A tryptophan on a helix is the landmark of this site, flanked by hydrophobic side chains and a cluster of charges. The target is a pyridoxamine 5'-phosphate oxidase N-terminal domain-containing protein from Chloroflexota, and its partner is a 63-residue minibinder. All structures and binding changes here are computed, not measured.

Target sequence: MISGCTGNRTGMTEEVRRFLQKPLIARLSTVDKDGYPHTVPVWFDLDGDDVIFISVRDTLKIGHIQANPKGSVSIGGQNEDGGGYLIKGQLSIEEDPGDVWMKRLIYRYESGADAERDVASWAELDIVLIRLRPSRIVKVA

Starting binder: MKNLTEEQKKEKKELVAFFEEIVEYYVFPQLPAETREALFKMYNEMVEKYGPDEDFNLYDYPA

Structure prediction before any mutation:
Amino acid sequence: MISGCTGNRTGMTEEVRRFLQKPLIARLSTVDKDGYPHTVPVWFDLDGDDVIFISVRDTLKIGHIQANPKGSVSIGGQNEDGGGYLIKGQLSIEEDPGDVWMKRLIYRYESGADAERDVASWAELDIVLIRLRPSRIVKVA
Amino acid sequence: MKNLTEEQKKEKKELVAFFEEIVEYYVFPQLPAETREALFKMYNEMVEKYGPDEDFNLYDYPA
């Protein structure tokens, strides 16, 4: 099957979406001012075909994205994950009115007292969204 | 920008190295929320006392 021959640049297939329903730790890479990758472990979720992250606005990765919107995310790839993907694309910064995505991401990864603590503490921070619009998805495990 | 003594510069570098090790070795978002909150409090105290670092910001690492 030549599924994805030019489709290494296709959107989010059902197989990929199913895997990404797992609340795994993503590793998001941005390009710093010296051209080096800056890679951090983060939570992620999907919004349609896009990958969503949350961030405090005044951070290194936000500055990187504003200067260079190219980025990638690696999700999965360990034996226990049952798969893995590398997603490359364009990054952009968005507002999160009402902290809707912040709360969705917190409750995706946490529950009970841990989730309530993070919701309360993060409500005092200037939270924005990072959106990755995929241009290429590669199965890596 | 704080005017730090040489000893204070060394202390700041050691604290930054500690946070760098913590975020990678423990995979920071997998730490319990209470632990992450304590680490942010410690980080904020470092920034207040010694000023921010140009190449490390604990807030790059969310929950």
């Amino acid at each position: 099957m030549i599924s994805g021959c030019t489709g290494n640049r296709t959107g989010m297939t059902e197989e990929v979406r199913r895997f990404l329903q797992k609340p795994l730790i993503a590793r998001l890479s941005t390009v710093d001012k010296d051209g080096y990758p800056h890679t951090v472990p983060v939570w992620f979720d999907l919004d349609g075909d896009d990958v969503i992250f949350i961030s405090v606005r005044d951070t290194l990765k936000i500055g990187h994205i504003q200067a260079n919107p190219k980025g990638s995310v690696s999700i999965g790839g360990q034996n226990e994950d049952g798969g893995g993907y590398l997603i490359k694309g364009q990054l952009s910064i968005e507002e999160d009115p009402g902290d809707v995505w912040m709360k969705r991401l917190i409750y995706r990864y946490e529950s009970g007292a841990d989730a309530e603590r993070d919701v309360a503490s993060w409500a005092e921070l200037d939270i924005v969204l990072i959106r990755l619009r995929p241009s290429r998805i590669v199965k890596v495990a | 920008m704080k005017n730090l003594t040489e000893e204070q510069k060394k202390e700041k570098k050691e604290l930054v190295a500690f946070f760098e090790e913590i975020v990678e070795y423990y995979v920071f978002p997998q730490l319990p929320a209470e632990t992450r909150e304590a680490l942010f409090k410690m980080y904020n105290e470092m920034v207040e006392k010694y000023g921010p670092d140009e190449d490390f910001n604990l807030y790059d690492y969310p929950a």

The binder's short third helix and its neighbours, N57 to A63, lie against target residues including V40, V56, L60, K61 and that tryptophan, W122. Its second helix faces the target's charged cluster, while the preceding loop covers target I25, P41 and W43. Each variant is compared with the parent sequence, meaning the best design so far.

Would the N57→Y, A63→Y variant bind the target less well than the parent sequence? Yes, far less well, the model predicts. Binder N57 hydrogen-bonds to the backbone of target D58, and binder A63 rests on target W122. With both tyrosines, the binder cannot be placed reliably. Either ring may be too bulky for its position.

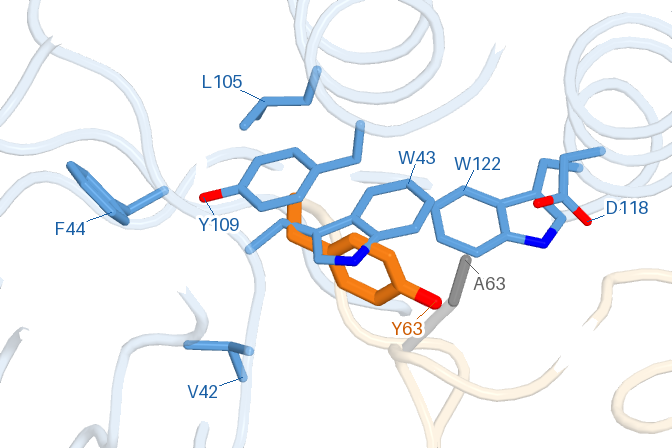
A63→Y is overlaid on the parent pose, with the old side chain gray, the new one orange, and target residues including W43 and W122 blue. These views use one predicted model apiece and draw its polar contacts as dashes; the text counts only contacts that most of the models share.

Rate R36→S as positive, negative or null for predicted affinity. Negative, most likely. In the binder's second helix, R36 forms salt bridges with target E110 and D118. Serine has neither the reach nor the charge to replace them, which probably explains why the variant's position becomes uncertain.

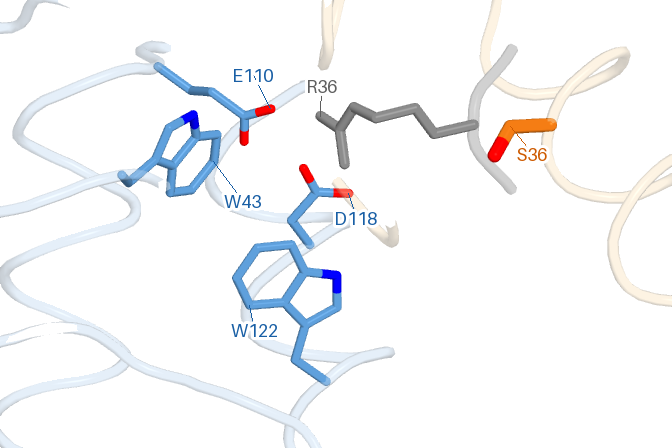
R36→S is shown with target W43, E110, D118 and W122.

True or false: the F40→L variant would outperform the parent sequence in binding. True, by a large predicted margin, and the edit is carried forward. Neither side chain at this second-helix position keeps in contact with the target. Elsewhere, binder V27 gains packing against target P41, and binder D60 loses a hydrogen bond to target H38. Leucine may let the binder settle differently, but the contacts do not explain so large a gain.

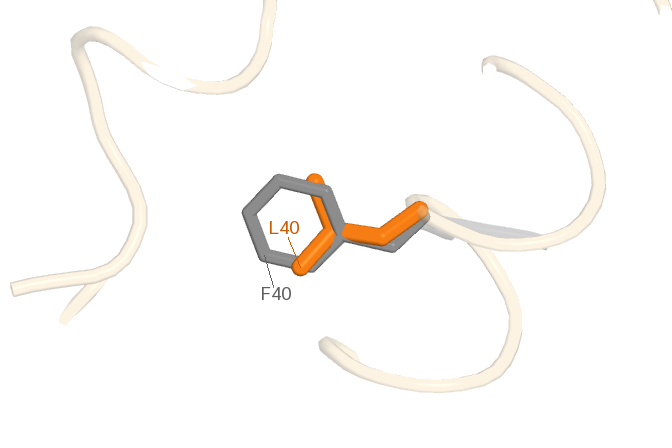
F40→L is shown with no target residue close enough to draw.

What would you expect D60→I with A63→R to do to binding strength? Probably weaken it greatly, according to the model. Binder D60 hydrogen-bonds to the backbone of target L60 and K61 and pairs with the lysine's charge, which an isoleucine side chain cannot do. Binder A63 nestles against target W43 and W122, where arginine may not fit. No dependable complex emerges, and either edit could be responsible.

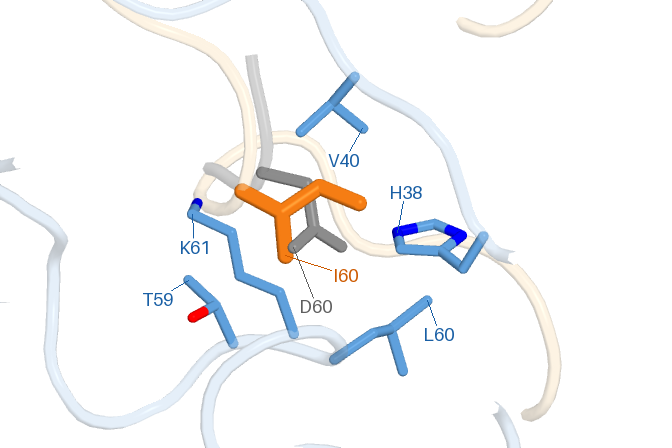
D60→I is overlaid on the parent pose near target L60 and K61.

Should the M46→F variant bind worse than the parent sequence? Yes, it is predicted to bind far worse. This second-helix position has no lasting target contact before or after. Binder E54 gains a salt bridge to target K33, while binder N57 loses its packing against target T59. The ring may disturb the binder's own packing, though the contacts leave the cause open.

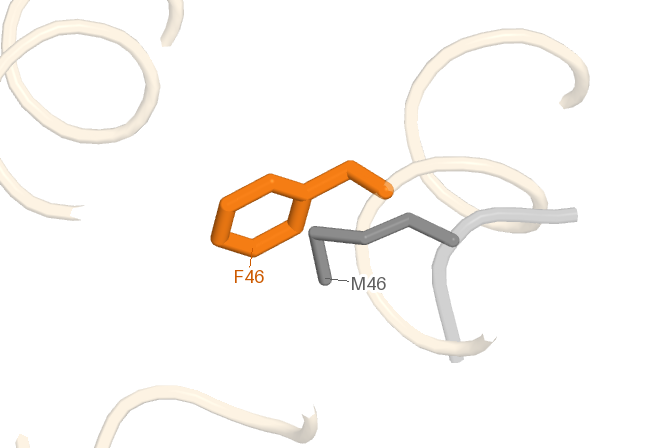
M46→F appears without any nearby target residue.

Say whether V27→A with A63→M raises predicted binding. It doesn't; it lowers it sharply. In the binder loop, alanine 27 keeps valine's contact with target P41 but loses I25. At the binder's end, methionine 63 keeps target W122 and reaches I54, S55 and I127, but gives up packing and a backbone hydrogen bond with W43. The new contacts apparently cannot make up for the lost ones.

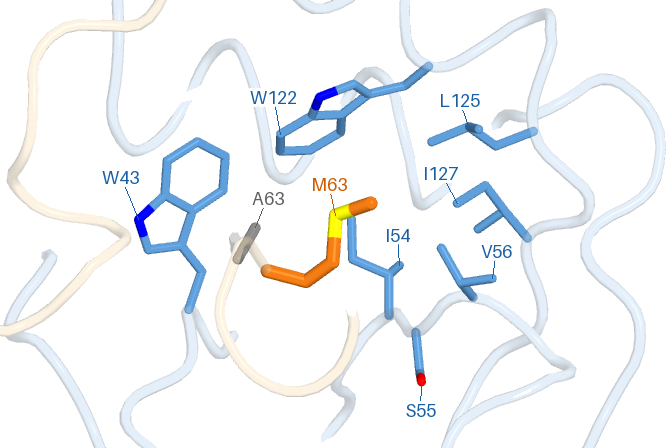
A63→M is shown among target W43, I54, S55, W122 and I127.

Would the Y25→K variant bind less well than the parent sequence? Yes, its computed binding is far weaker. Y25, in the binder's first helix, has no persistent contact with the target, yet lysine leaves the binding arrangement unresolved. No direct contact accounts for this; the aromatic ring may support the binder's fold near the interface loop.

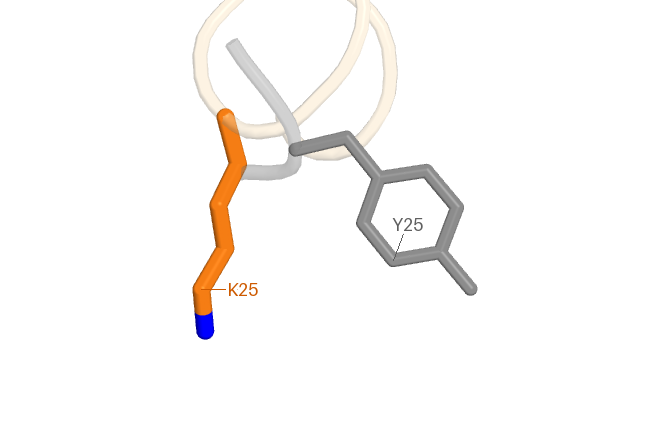
Y25→K is overlaid on the parent pose, with no target residue in range.

Rate R36→E with F56→N as positive, negative or null for affinity. Strongly negative, in the prediction, with no convincing placement on the target. Glutamate would put a negative charge beside target E110 and D118, arginine's former partners, so repulsion is plausible. Binder loop residue F56 only grazes target L60, but losing its ring could also contribute.

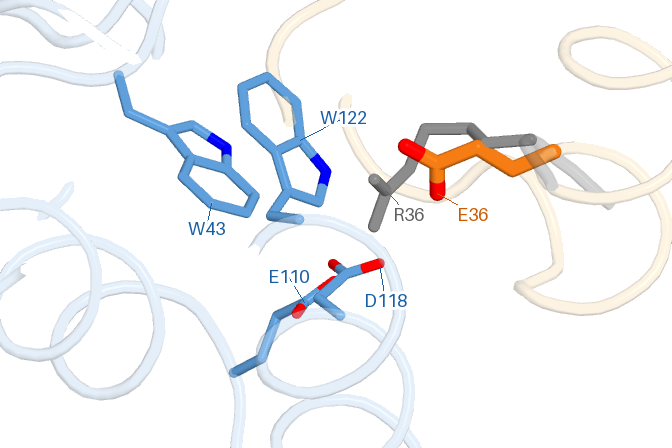
R36→E is overlaid on the parent pose beside target E110 and D118.

True or false: the F56→I, D60→A variant would outperform the parent sequence. False; it is expected to bind far more weakly, and its position on the target is unclear. Alanine lacks the carboxylate that engages target K61 and the neighbouring backbone. That seems a likelier cause than altering binder F56's faint touch on target L60, although the effects are not separated.

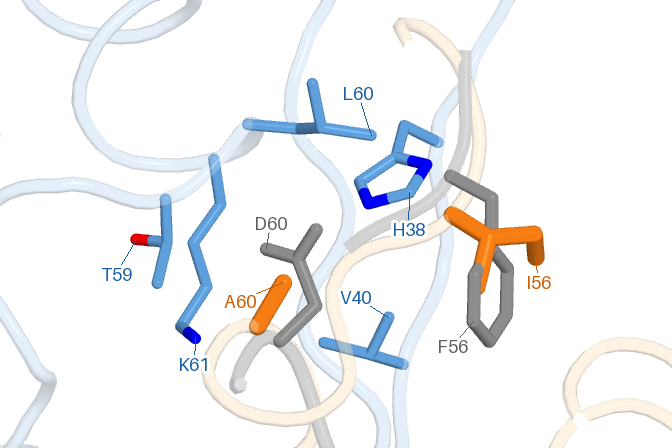
D60→A and F56→I are overlaid on the parent pose near target T59, L60 and K61.

What would you expect Y61→F to do to binding strength, if anything? Probably weaken it, by the model's estimate. Both rings pack from the binder's third helix against target V40 and P41, so the contacts do not explain the loss. Only the hydroxyl is removed, suggesting that it has a polar role of its own.

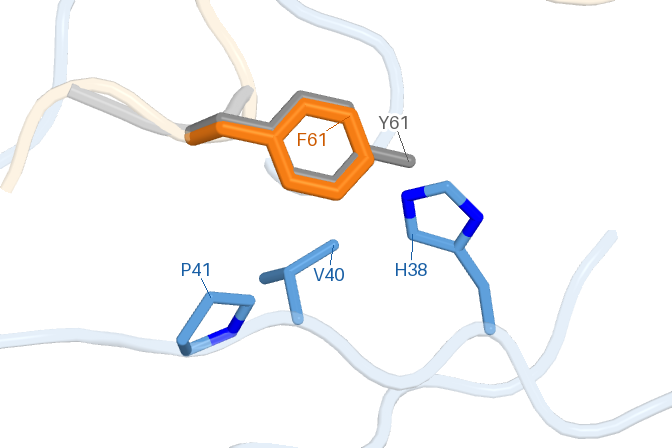
Y61→F is shown with target H38, V40 and P41.

Should the N57→E variant bind worse than the parent sequence? Yes, far worse in the model, which finds no trustworthy arrangement. Binder N57, just before the third helix, hydrogen-bonds to the backbone of target D58 and packs against T59 and L60. Glutamate is longer, lacks the amide's hydrogen-bond donor and brings negative charge toward an aspartate, any of which could spoil the fit.

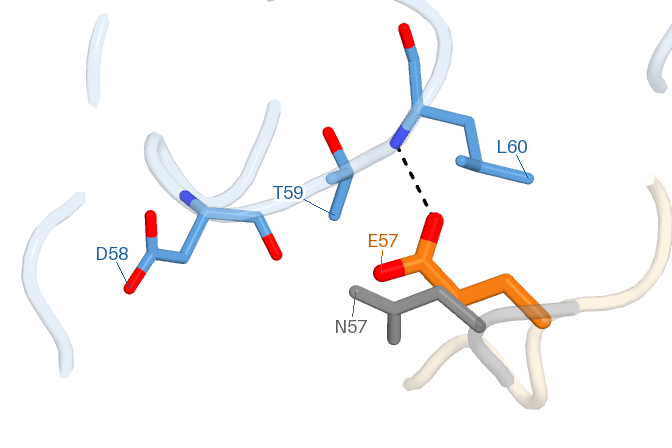
N57→E is shown beside target D58, T59 and L60.

Say whether Q30→T with A63→S raises binding. It doesn't; predicted binding falls. Threonine in the binder loop touches target I25, as glutamine does. Serine keeps the backbone bond to target W43 and the contact with W122, and adds packing on I54 and a hydrogen bond to its backbone, but no longer packs against W43. That exchange may be unfavourable, or branched threonine may suit the loop poorly.

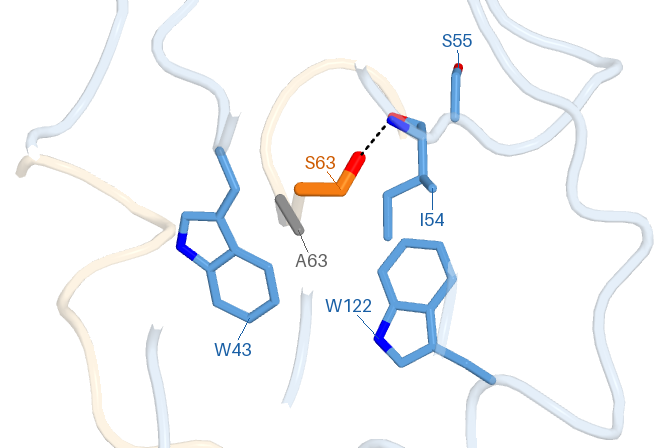
A63→S is shown with target W43, I54, S55 and W122.

Would the V27→K, F28→L variant bind less well than the parent sequence? Yes, much less well by prediction, with no settled binding mode. In the binder loop, V27 covers target I25 and P41, while F28 merely brushes P41. Lysine's charge is probably unwelcome on that hydrophobic patch, and the smaller leucine may also loosen the loop.

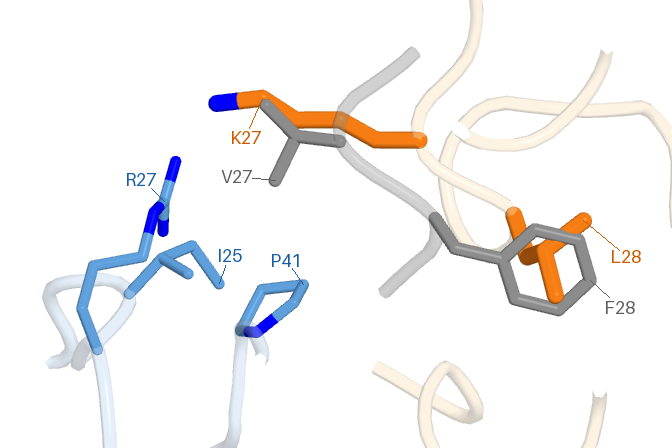
V27→K and F28→L are shown near target I25, R27 and P41.

Rate F28→M with A63→M as positive, negative or null for computed affinity. Strongly negative, most likely, and the variant cannot be positioned with confidence. Binder F28 hardly meets target P41, so its ring may matter mainly to the fold. Methionine at the binder's end could crowd target W43 and W122, where alanine fits, but neither edit can be singled out.

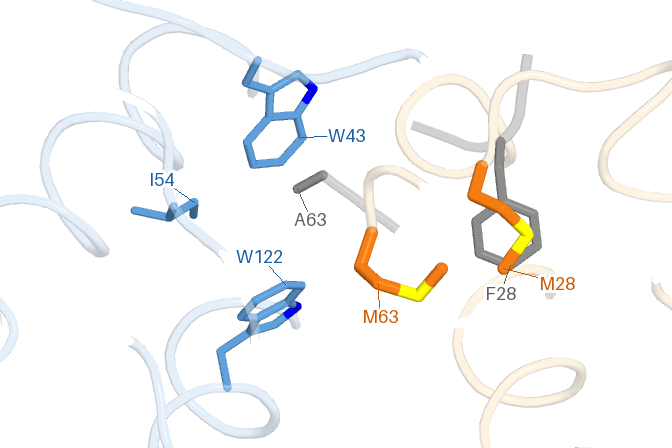
A63→M and F28→M are overlaid on the parent pose with target W43, I54 and W122.

True or false: the Y59→F, D60→I variant would outperform the parent sequence. False; its modelled binding is far poorer, and no clear complex forms. Binder Y59 lies against target V56 and L125, contacts that phenylalanine could in principle keep. Suspicion falls more on losing aspartate's bonds to target L60 and K61, though the missing hydroxyl may count too.

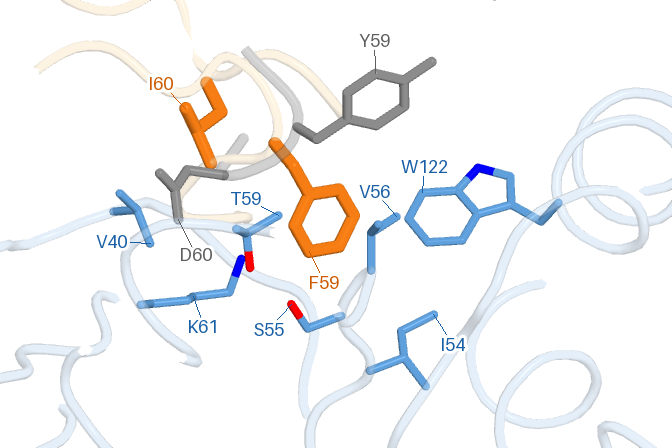
D60→I and Y59→F are overlaid on the parent pose near target V56, K61 and W122.

What would you expect D60→Y to do to binding strength? Probably weaken it severely, the model indicates, leaving the binder's placement in doubt. This edit isolates position 60. A large, neutral tyrosine cannot form the salt bridge with target K61 and is unlikely to reproduce aspartate's compact hydrogen bonds to the backbone of target L60 and K61.

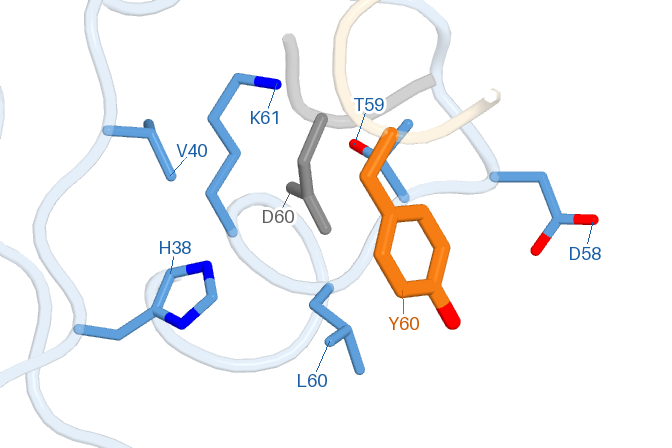
D60→Y is shown with target residues including H38, L60 and K61.

Should the Q30→L, P62→L variant bind worse than the parent sequence? No, it is predicted to bind better, and both edits are carried forward. Binder L30 keeps glutamine's contact with target I25, now with a wholly nonpolar side chain. In the third helix, L62 packs against target W122, which proline only skims in the parent sequence. Better hydrophobic matching at either position, or both, could explain the gain.

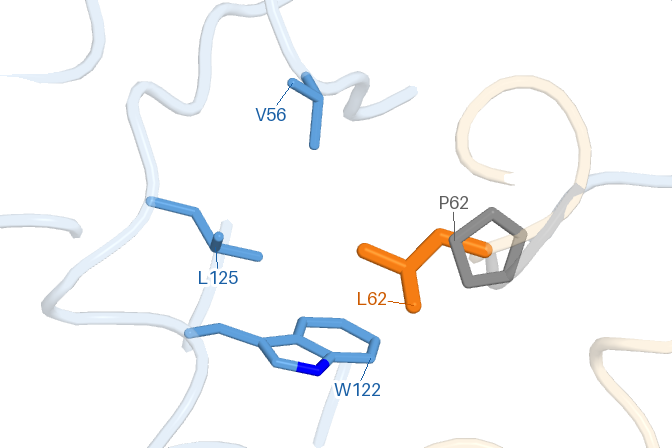
P62→L is shown beside target V56, W122 and L125.

Say whether L62→M raises binding. It doesn't; computed binding is about flat, so leucine stays. Methionine retains the contact with target W122 and extends to V56 and L125. Its greater flexibility may offset the wider packing, or covering the tryptophan may be all this position needs to do.

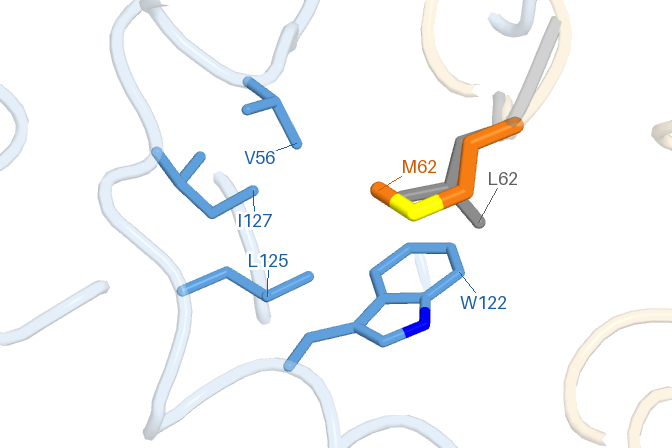
L62→M is shown with target V56, W122, L125 and I127.

Would the D60→L, A63→L variant bind less well than the parent sequence? Yes, far less well is the prediction, and no reliable fit is found. One leucine removes the carboxylate that holds target K61 and the adjacent backbone. The other adds bulk where alanine meets target W43 and W122. Both could contribute.

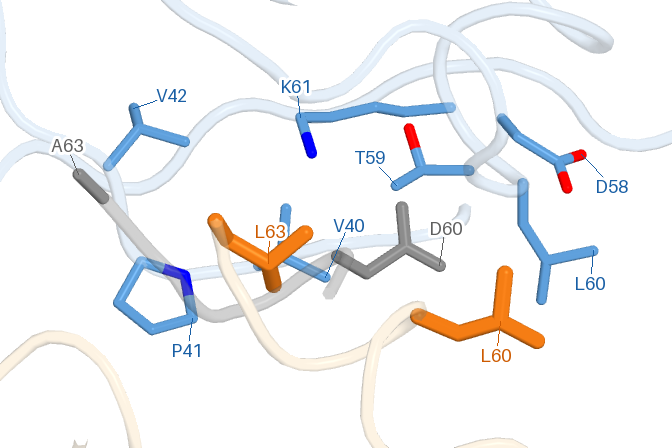
A63→L and D60→L are shown with target residues including V40, P41, L60 and K61.

The best design overall carries F40→L, Q30→L and P62→L. It is predicted to bind far better than the starting binder, with a confidently modelled interface.

Final binder: MKNLTEEQKKEKKELVAFFEEIVEYYVFPLLPAETREALLKMYNEMVEKYGPDEDFNLYDYLA

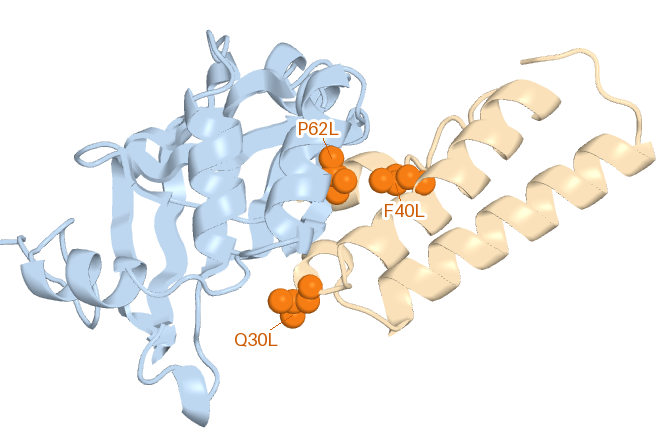
The whole final complex shows the target in pale blue, the binder in pale orange, and the side chains changed from the start as orange spheres.

The predictions favor a binder with precise polar anchors: aspartate at 60 for target K61 and the nearby backbone, asparagine at 57 for the backbone of target D58, and arginine at 36 for target E110 and D118. Binder E37 also pairs with target R117, though it is untested.

Around these anchors they favor hydrophobic cover: valine at 27 on target I25 and P41, tyrosine at 59 on target V56 and L125, and tyrosine rather than phenylalanine at 61 on target V40 and P41. Leucines at 30 and 62, facing target I25 and W122, help as a pair, and methionine serves about equally at 62. Alanine is the safest choice at 63, although every replacement there comes with a second edit.

Away from the contacts, the predictions prefer leucine at binder position 40, methionine at 46 and tyrosine at 25. They argue against removing or reversing the anchoring charges, lengthening residue 57 and, less certainly, putting charge on the hydrophobic patch or bulk at the binder's end.